Scientist: What are we starting from?

The target is a bulb-type lectin domain-containing protein from gobies (Gobiidae): MRALQSHSRPTLTLTCALCRTMSRTSISTNQELRCGEFIESLNGEYYAIMQHDSNMVVYKRDHGPVWATGTNQCSGTRLVVQSDGDLVLFDSEKSVVWHSCSHVEPLSSTMRLTMCNNGELCLDNDGDTIWSSRANVEEKKK

The starting binder is a nanobody, numbered sequentially along its chain: QVQLQESGGGLVQPGGSLRLSCAASGTTSNFFLAGWYRQAPGKERELVASIVPDDSTYYAESVEGRFTISRDNVKNTLYLQMNSLKPEDTAMYYCRDEIRNSWGQGTQVTVSS

The two are predicted to dock like this:
Amino acid sequence: MRALQSHSRPTLTLTCALCRTMSRTSISTNQELRCGEFIESLNGEYYAIMQHDSNMVVYKRDHGPVWATGTNQCSGTRLVVQSDGDLVLFDSEKSVVWHSCSHVEPLSSTMRLTMCNNGELCLDNDGDTIWSSRANVEEKKK
Amino acid sequence: QVQLQESGGGLVQPGGSLRLSCAASGTTSNFFLAGWYRQAPGKERELVASIVPDDSTYYAESVEGRFTISRDNVKNTLYLQMNSLKPEDTAMYYCRDEIRNSWGQGTQVTVSS
């Protein structure tokens, strides 16, 4: 089985100009969070942050972390919402550092990762939740 | 909208130290996710240091061990302590509030050899 090809399109030189940075509550199919990027719940209480230490962390404002991928000693650089329903943290060599294991068929262009007001990070396929951080909540903060 | 004001830049000899400050106004909220960036002439702006909500810090390899980011929530101020400065550290330094996507105007650091 050959791995694939994948060659991406040429990078547009204007990509960064649109980081106007409206606080987003979600990202959708084939979008990603890169180091330093985040999504915020509509009520402003929760932030899902892709950190420069490779960890993906949900924080409750003024209280601390409430969930994480636990990948802070790995080399992850971007968290991608894939059209196959998997949420995947990749490193710079496109190796998988972490994934949600939420594959679905058929492929979908209506995936959405949302930082919800209840503190869950949720992945939906066309509005139906297929993965949620709540099942793996870990209270590891001191 | 929050306004950020950097200070503390200047001219310094190699091996010297500077402490940059970034005061936030126009808000009662403290820094939550924040960083220091720098831009040398002809180069792209690069992240130098960041601090996340639980006070964990990240540093670019070129400055790790020499620079320290911190914040003071009482003064609503972000700091960058820069030690063992090198000519390669010469740049305009900017603070950024990542949540509000707000940048300061920059403060120049020049390390003359």
């Amino acid at each position: 089985m050959r791995a694939l090809q994948s060659h991406s399109r040429p990078t547009l030189t204007l990509t960064c100009a649109l980081c106007r940075t409206m606080s987003r509550t979600s990202i959708s199919t084939n979008q990603e969070l890169r180091c330093g990027e985040f999504i915020e719940s509509l009520n402003g209480e929760y932030y899902a942050i892709m950190q420069h230490d490779s960890n993906m962390v949900v924080y409750k404002r003024d209280h601390g972390p409430v969930w994480a991928t636990g990948t802070n000693q790995c080399s992850g650089t971007r968290l991608v919402v894939q059209s196959d329903g998997d949420l995947v943290l990749f490193d710079s060599e496109k190796s998988v550092v972490w994934h949600s294991c939420s594959h679905v068929e058929p492929l979908s262009s209506t995936m959405r990762l949302t930082m919800c007001n209840n503190g869950e990070l949720c992945l939906d396929n066309d509005g139906d939740t297929i993965w949620s951080s709540r099942a793996n909540v870990e209270e590891k903060k001191k | 909208q929050v306004q950020l004001q950097e200070s503390g830049g200047g001219l310094v000899q190699p091996g010297g130290s500077l402490r940059l400050s970034c005061a936030a106004s126009g808000t009662t909220s403290n820094f939550f996710l924040a960083g220091w960036y720098r831009q040398a002439p002809g180069k792209e702006r690069e992240l130098v240091a960041s601090i996340v909500p639980d006070d964990s810090t990240y540093y670019a390899e070129s400055v790790e061990g020499r620079f320290t980011i911190s914040r003071d929530n009482v003064k609503n101020t972000l700091y960058l302590q820069m030690n063992s400065l090198k000519p390669e550290d010469t740049a305009m330094y900017y603070c950024r509030d990542e949540i509000r996507n707000s940048w300061g105007q920059g403060t120049q650091v020049t390390v003359s050899s």

Colleague: All structures and changes in binding here are computed, not measured. In CDR1, binder F32 rests against target Y47 and R61, and L33 against target I49. CDR2 covers target I49, Q51, H52 and Y59, with framework L47 also meeting that histidine. In CDR3, binder I99 lies against target F38 and Y47.

Scientist: Binder V52 touches target Q51, and P53 touches target I49 and Y59. Should I worry that V52Q with P53W might wreck binding?

Colleague: Yes, predicted binding worsens sharply. No reliable pose emerges, perhaps because tryptophan is too bulky for the proline's place.

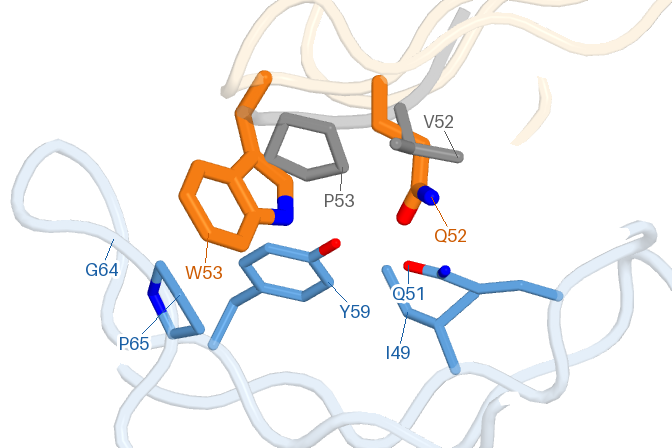
V52Q and P53W near target I49, Q51 and Y59, with old side chains gray, new ones orange and target residues blue. In every panel, a dashed line is a polar contact in that particular model; the text follows the consensus of the predictions, so the two can differ.

Scientist: If we introduce P53K and Y58A, replacing that proline and a tyrosine resting on target H52, should we expect improvement?

Colleague: No, expect a steep decline. The mutant has no convincing placement. Losing two rings that cover target side chains could explain it.

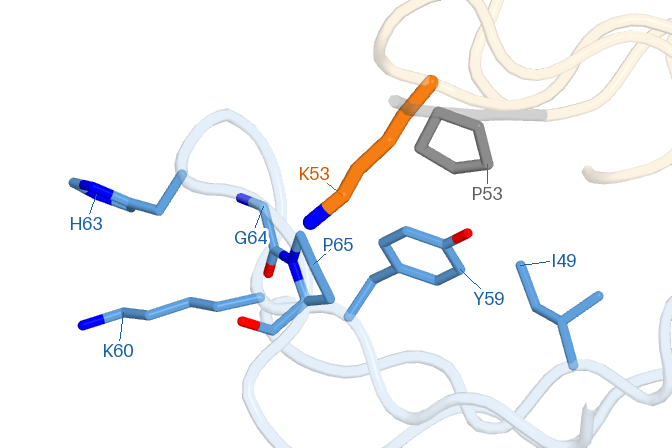
P53K near target I49, Y59 and P65.

Scientist: Binder L33 meets target I49, while E98 grazes target F38. Do L33F and E98F push affinity up or down?

Colleague: Far down, in the prediction, and the pose is uncertain. Two added rings may crowd this patch, but neither can be blamed individually.

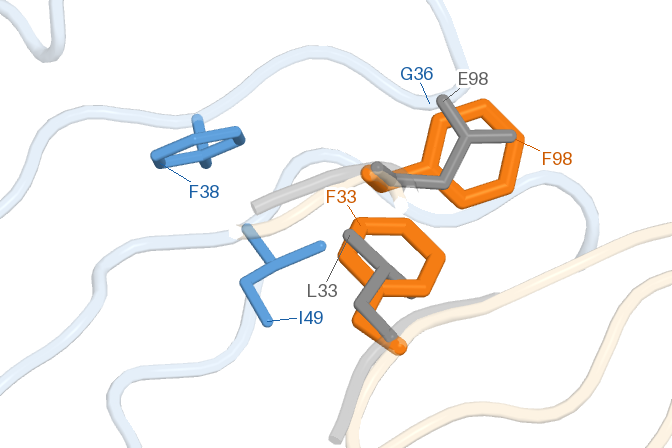
L33F and E98F near target G36, F38 and I49.

Scientist: V52Y replaces the valine on target Q51, and N101D a residue without steady contact. Could they harm binding?

Colleague: They should enhance it, and this becomes the working design. In a shifted pose, binder Y52 keeps target Q51 and hydrogen-bonds to the backbone of target H52, while binder Y58 gains target D53. Those contacts may explain the gain, though D101, still without steady contact, could contribute indirectly.

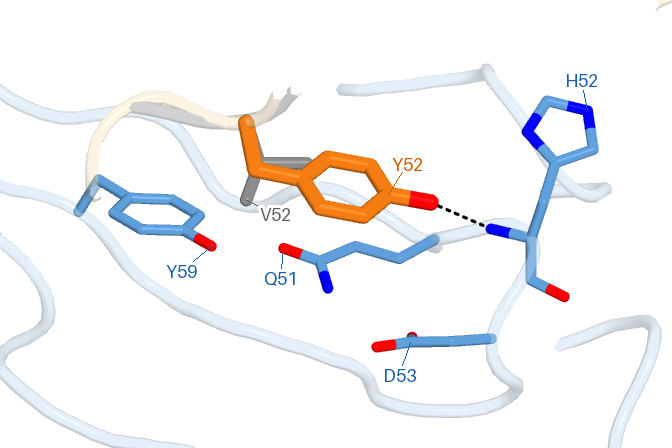
V52Y near target Q51, H52 and D53.

Scientist: Would Y52N and Y58F improve on that? They replace the new tyrosine and the one against target H52 and D53.

Colleague: Yes, improvement is expected, and both carry forward. Binder N52 retains target Q51 without the backbone bond, and F58 keeps both partners. The pose shifts, bringing binder F32 against target Y59. Perhaps the smaller residue at 52 lets the surfaces settle together.

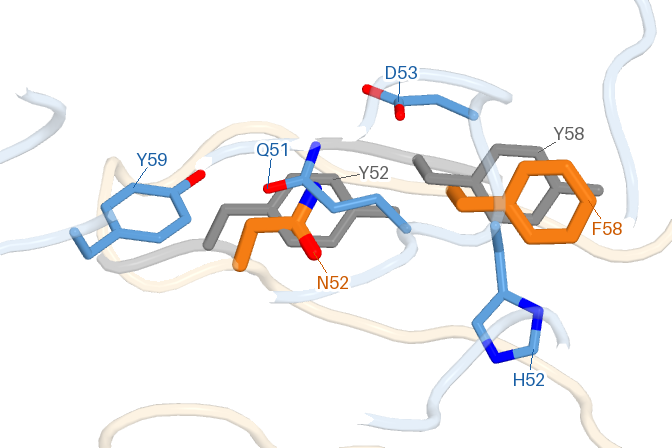
Y52N and Y58F near target Q51, H52, D53 and Y59.

Scientist: What's your opinion of L33F with F58Y? The leucine touches target I49, the phenylalanine target H52 and D53.

Colleague: Predicted affinity goes up, making this the working design. Binder F33 spans target G36, I49 and H52, while Y58 keeps the same partners. The ring plausibly fills space beside the glycine, which has no side chain. Its earlier poor showing may reflect E98F or the different surroundings.

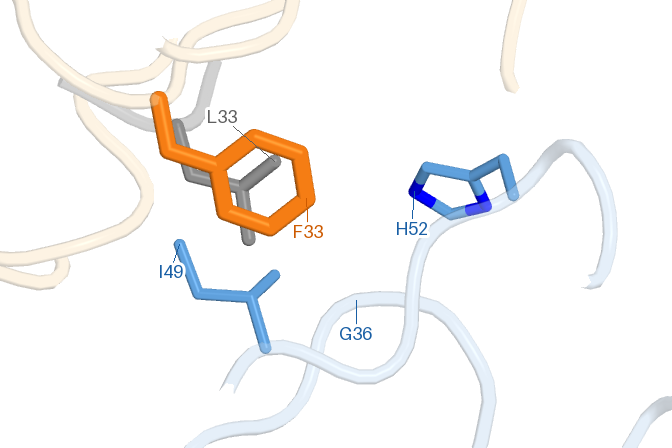
L33F near target G36, I49 and H52.

Scientist: Binder N52 now touches target Q51 and hydrogen-bonds to target D53, and P53 still meets target I49 and Y59. Are N52Y and P53E a risk?

Colleague: Yes, modelled binding is much worse. Binder Y52 hydrogen-bonds to target H52, and E53 to target Y47 and the backbone of D62 through G64. But the pose moves and binder F33 loses target H52. The new bonds may not repay the lost packing and the cost of stripping water from glutamate.

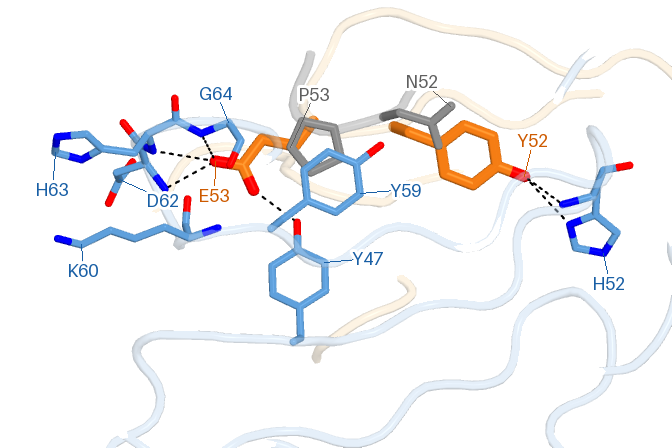
N52Y and P53E near target Y47, H52 and D62 through G64.

Scientist: Should F33V and D54G help? Binder F33 covers target G36, I49 and H52, and D54 leans on target Y59.

Colleague: No, expect a large drop, with no trustworthy pose. Valine probably cannot reach as far, and glycine may loosen CDR2.

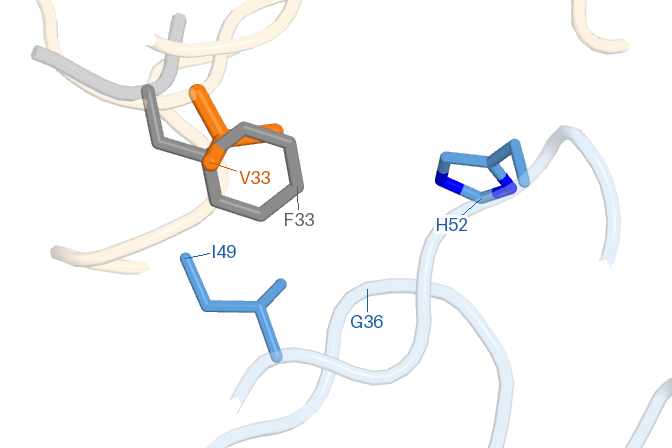
F33V near target G36, I49 and H52.

Scientist: Binder E98 brushes target G36, F38 and H52, and R100 sits near the similarly positive target R61. Which way do E98D and R100Q move affinity?

Colleague: Strongly down, by prediction. Neither new residue makes steady contact, the pose shifts, and binder N52 loses its bond to target D53. Any relief of charge repulsion seems outweighed by that disturbance.

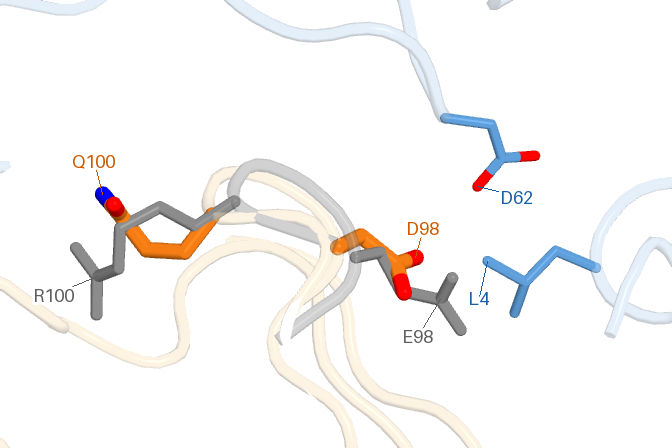
E98D and R100Q with target L4 and D62.

Scientist: Binder S29 only skims target R61, and R96 has no steady partner. Need I worry about S29P with R96Y?

Colleague: Yes, predicted binding deteriorates badly, leaving no dependable pose. The contacts don't explain it, though altered loop shapes might.

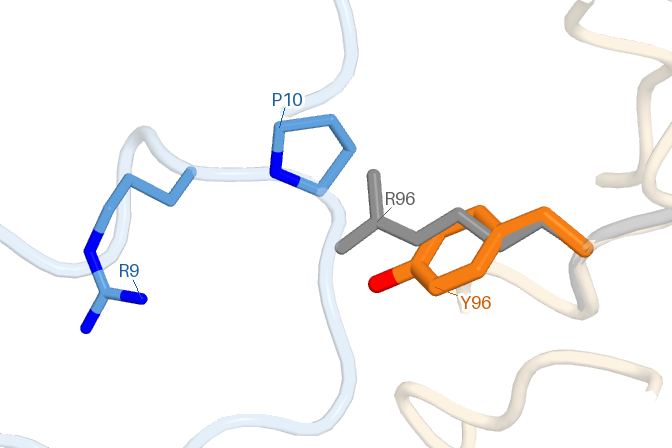
R96Y with target R9 and P10.

Scientist: Can we expect gains from S56H and Y58N? The serine grazes target D53, and the tyrosine lies against target H52 and D53.

Colleague: No, expect a marked decline. The placement is uncertain. As with alanine earlier, losing the ring at binder 58 may matter, although both mutants carry another replacement.

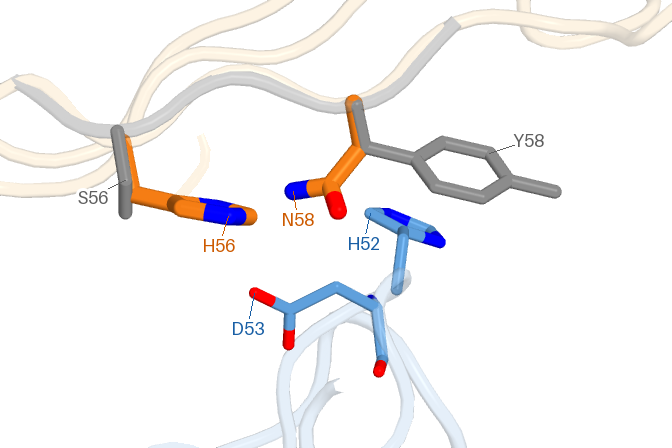
S56H and Y58N near target H52 and D53.

Scientist: How do you read F33N with N52R? They replace the ring over target G36, I49 and H52 and the asparagine bonded to target D53.

Colleague: Computed affinity falls a long way, without a credible pose. Asparagine is probably poor cover for isoleucine, and arginine may be too long despite the nearby negative charge.

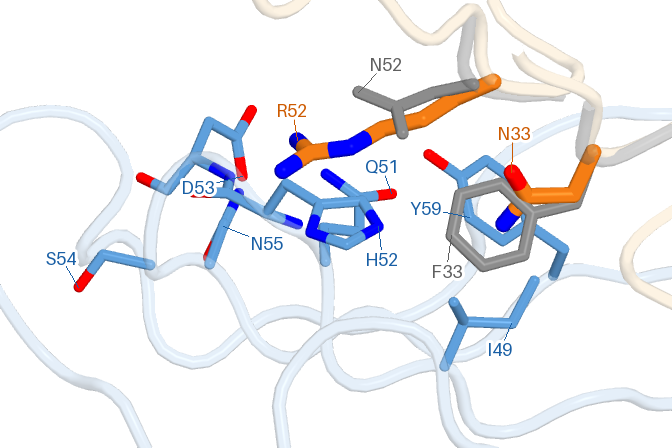
F33N and N52R near target I49, Q51, H52 and D53.

Scientist: Might N52T and P53A damage binding? They change that same asparagine and the proline on target I49 and Y59.

Colleague: Yes, severely, the prediction says. No clear pose appears. Threonine may miss the hydrogen bond, while alanine lacks proline's backbone constraint.

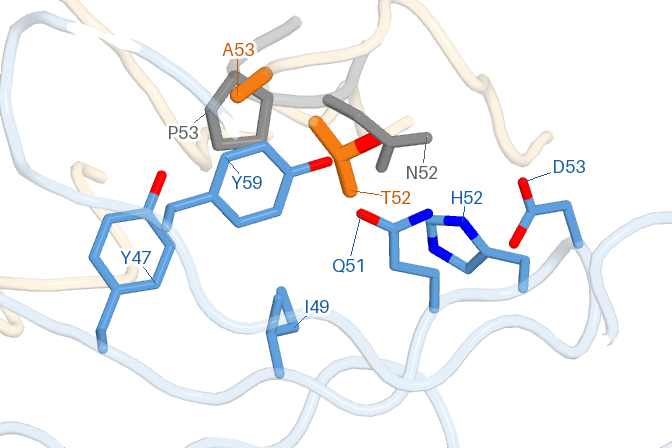
N52T and P53A near target I49, Q51, D53 and Y59.

Scientist: Binder F32 touches target Y47, Y59 and R61. Would F32I help, alongside P53V at the neighbouring contact with target I49 and Y59?

Colleague: No, expect much weaker binding and an unresolved pose. Both replacements remain hydrophobic, suggesting that shape matters too.

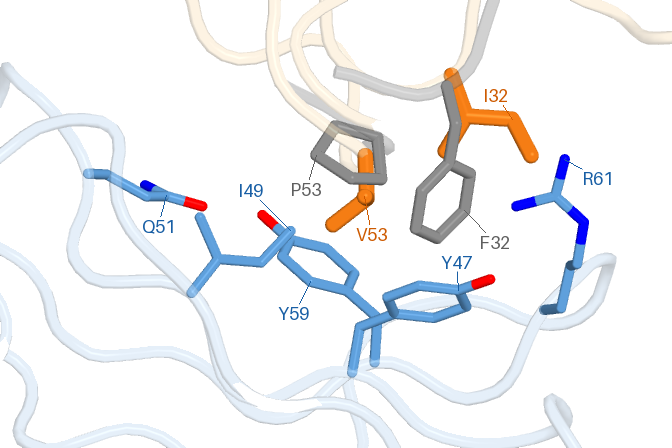
F32I and P53V near target Y47, I49, Y59 and R61.

Scientist: Up or down for N52F with I99P? The asparagine meets target Q51 and D53, the isoleucine target F38 and Y47.

Colleague: Well down, as modelled. Binder F52 reaches target G36, I49, Q51 and H52, but P99 keeps only target Y47. The pose shifts: binder F33 and L47 lose target H52, and Y58 loses target D53. Binder D54 hydrogen-bonds to target Y59 but nears the like-charged target D53. The new ring may be displacing its neighbours.

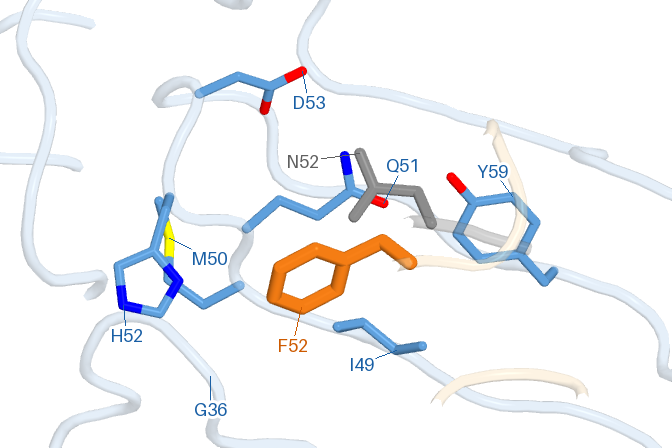
N52F near target G36, I49, Q51 and H52.

Scientist: Which design comes out best overall?

Colleague: The one carrying L33F, V52N and N101D, with Y58 restored. It has a confidently modelled interface and is predicted to bind far better than the start.

Its sequence is: QVQLQESGGGLVQPGGSLRLSCAASGTTSNFFFAGWYRQAPGKERELVASINPDDSTYYAESVEGRFTISRDNVKNTLYLQMNSLKPEDTAMYYCRDEIRDSWGQGTQVTVSS

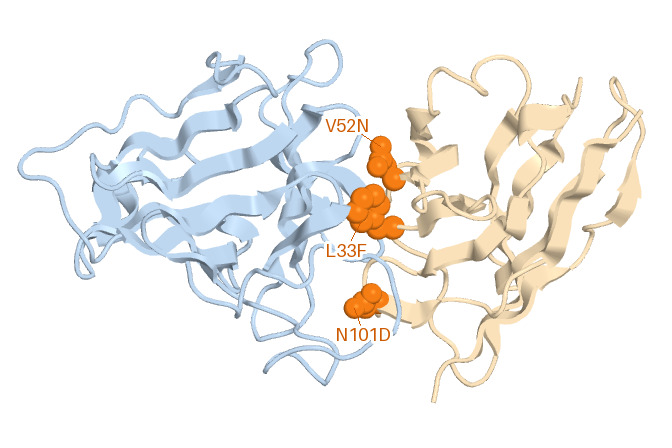
The final complex, with the target pale blue, the binder pale orange and side chains that differ from the start as orange spheres.

Scientist: So what does this target want from a binder?

Colleague: The predictions favor aromatic rings at binder 32, over target Y47, Y59 and R61; at 33, over target G36, I49 and H52; and at 58, against target H52 and D53. They favor a compact hydrogen-bonding asparagine at 52, proline at 53 against target I49 and Y59, and hydrophobic I99 against target F38 and Y47.

They argue against shrinking those rings, replacing the proline, or accepting new contacts that displace the packing around target H52. Even residues with little contact may not be free to change. Since every mutant pairs two replacements, each single-position preference remains an inference.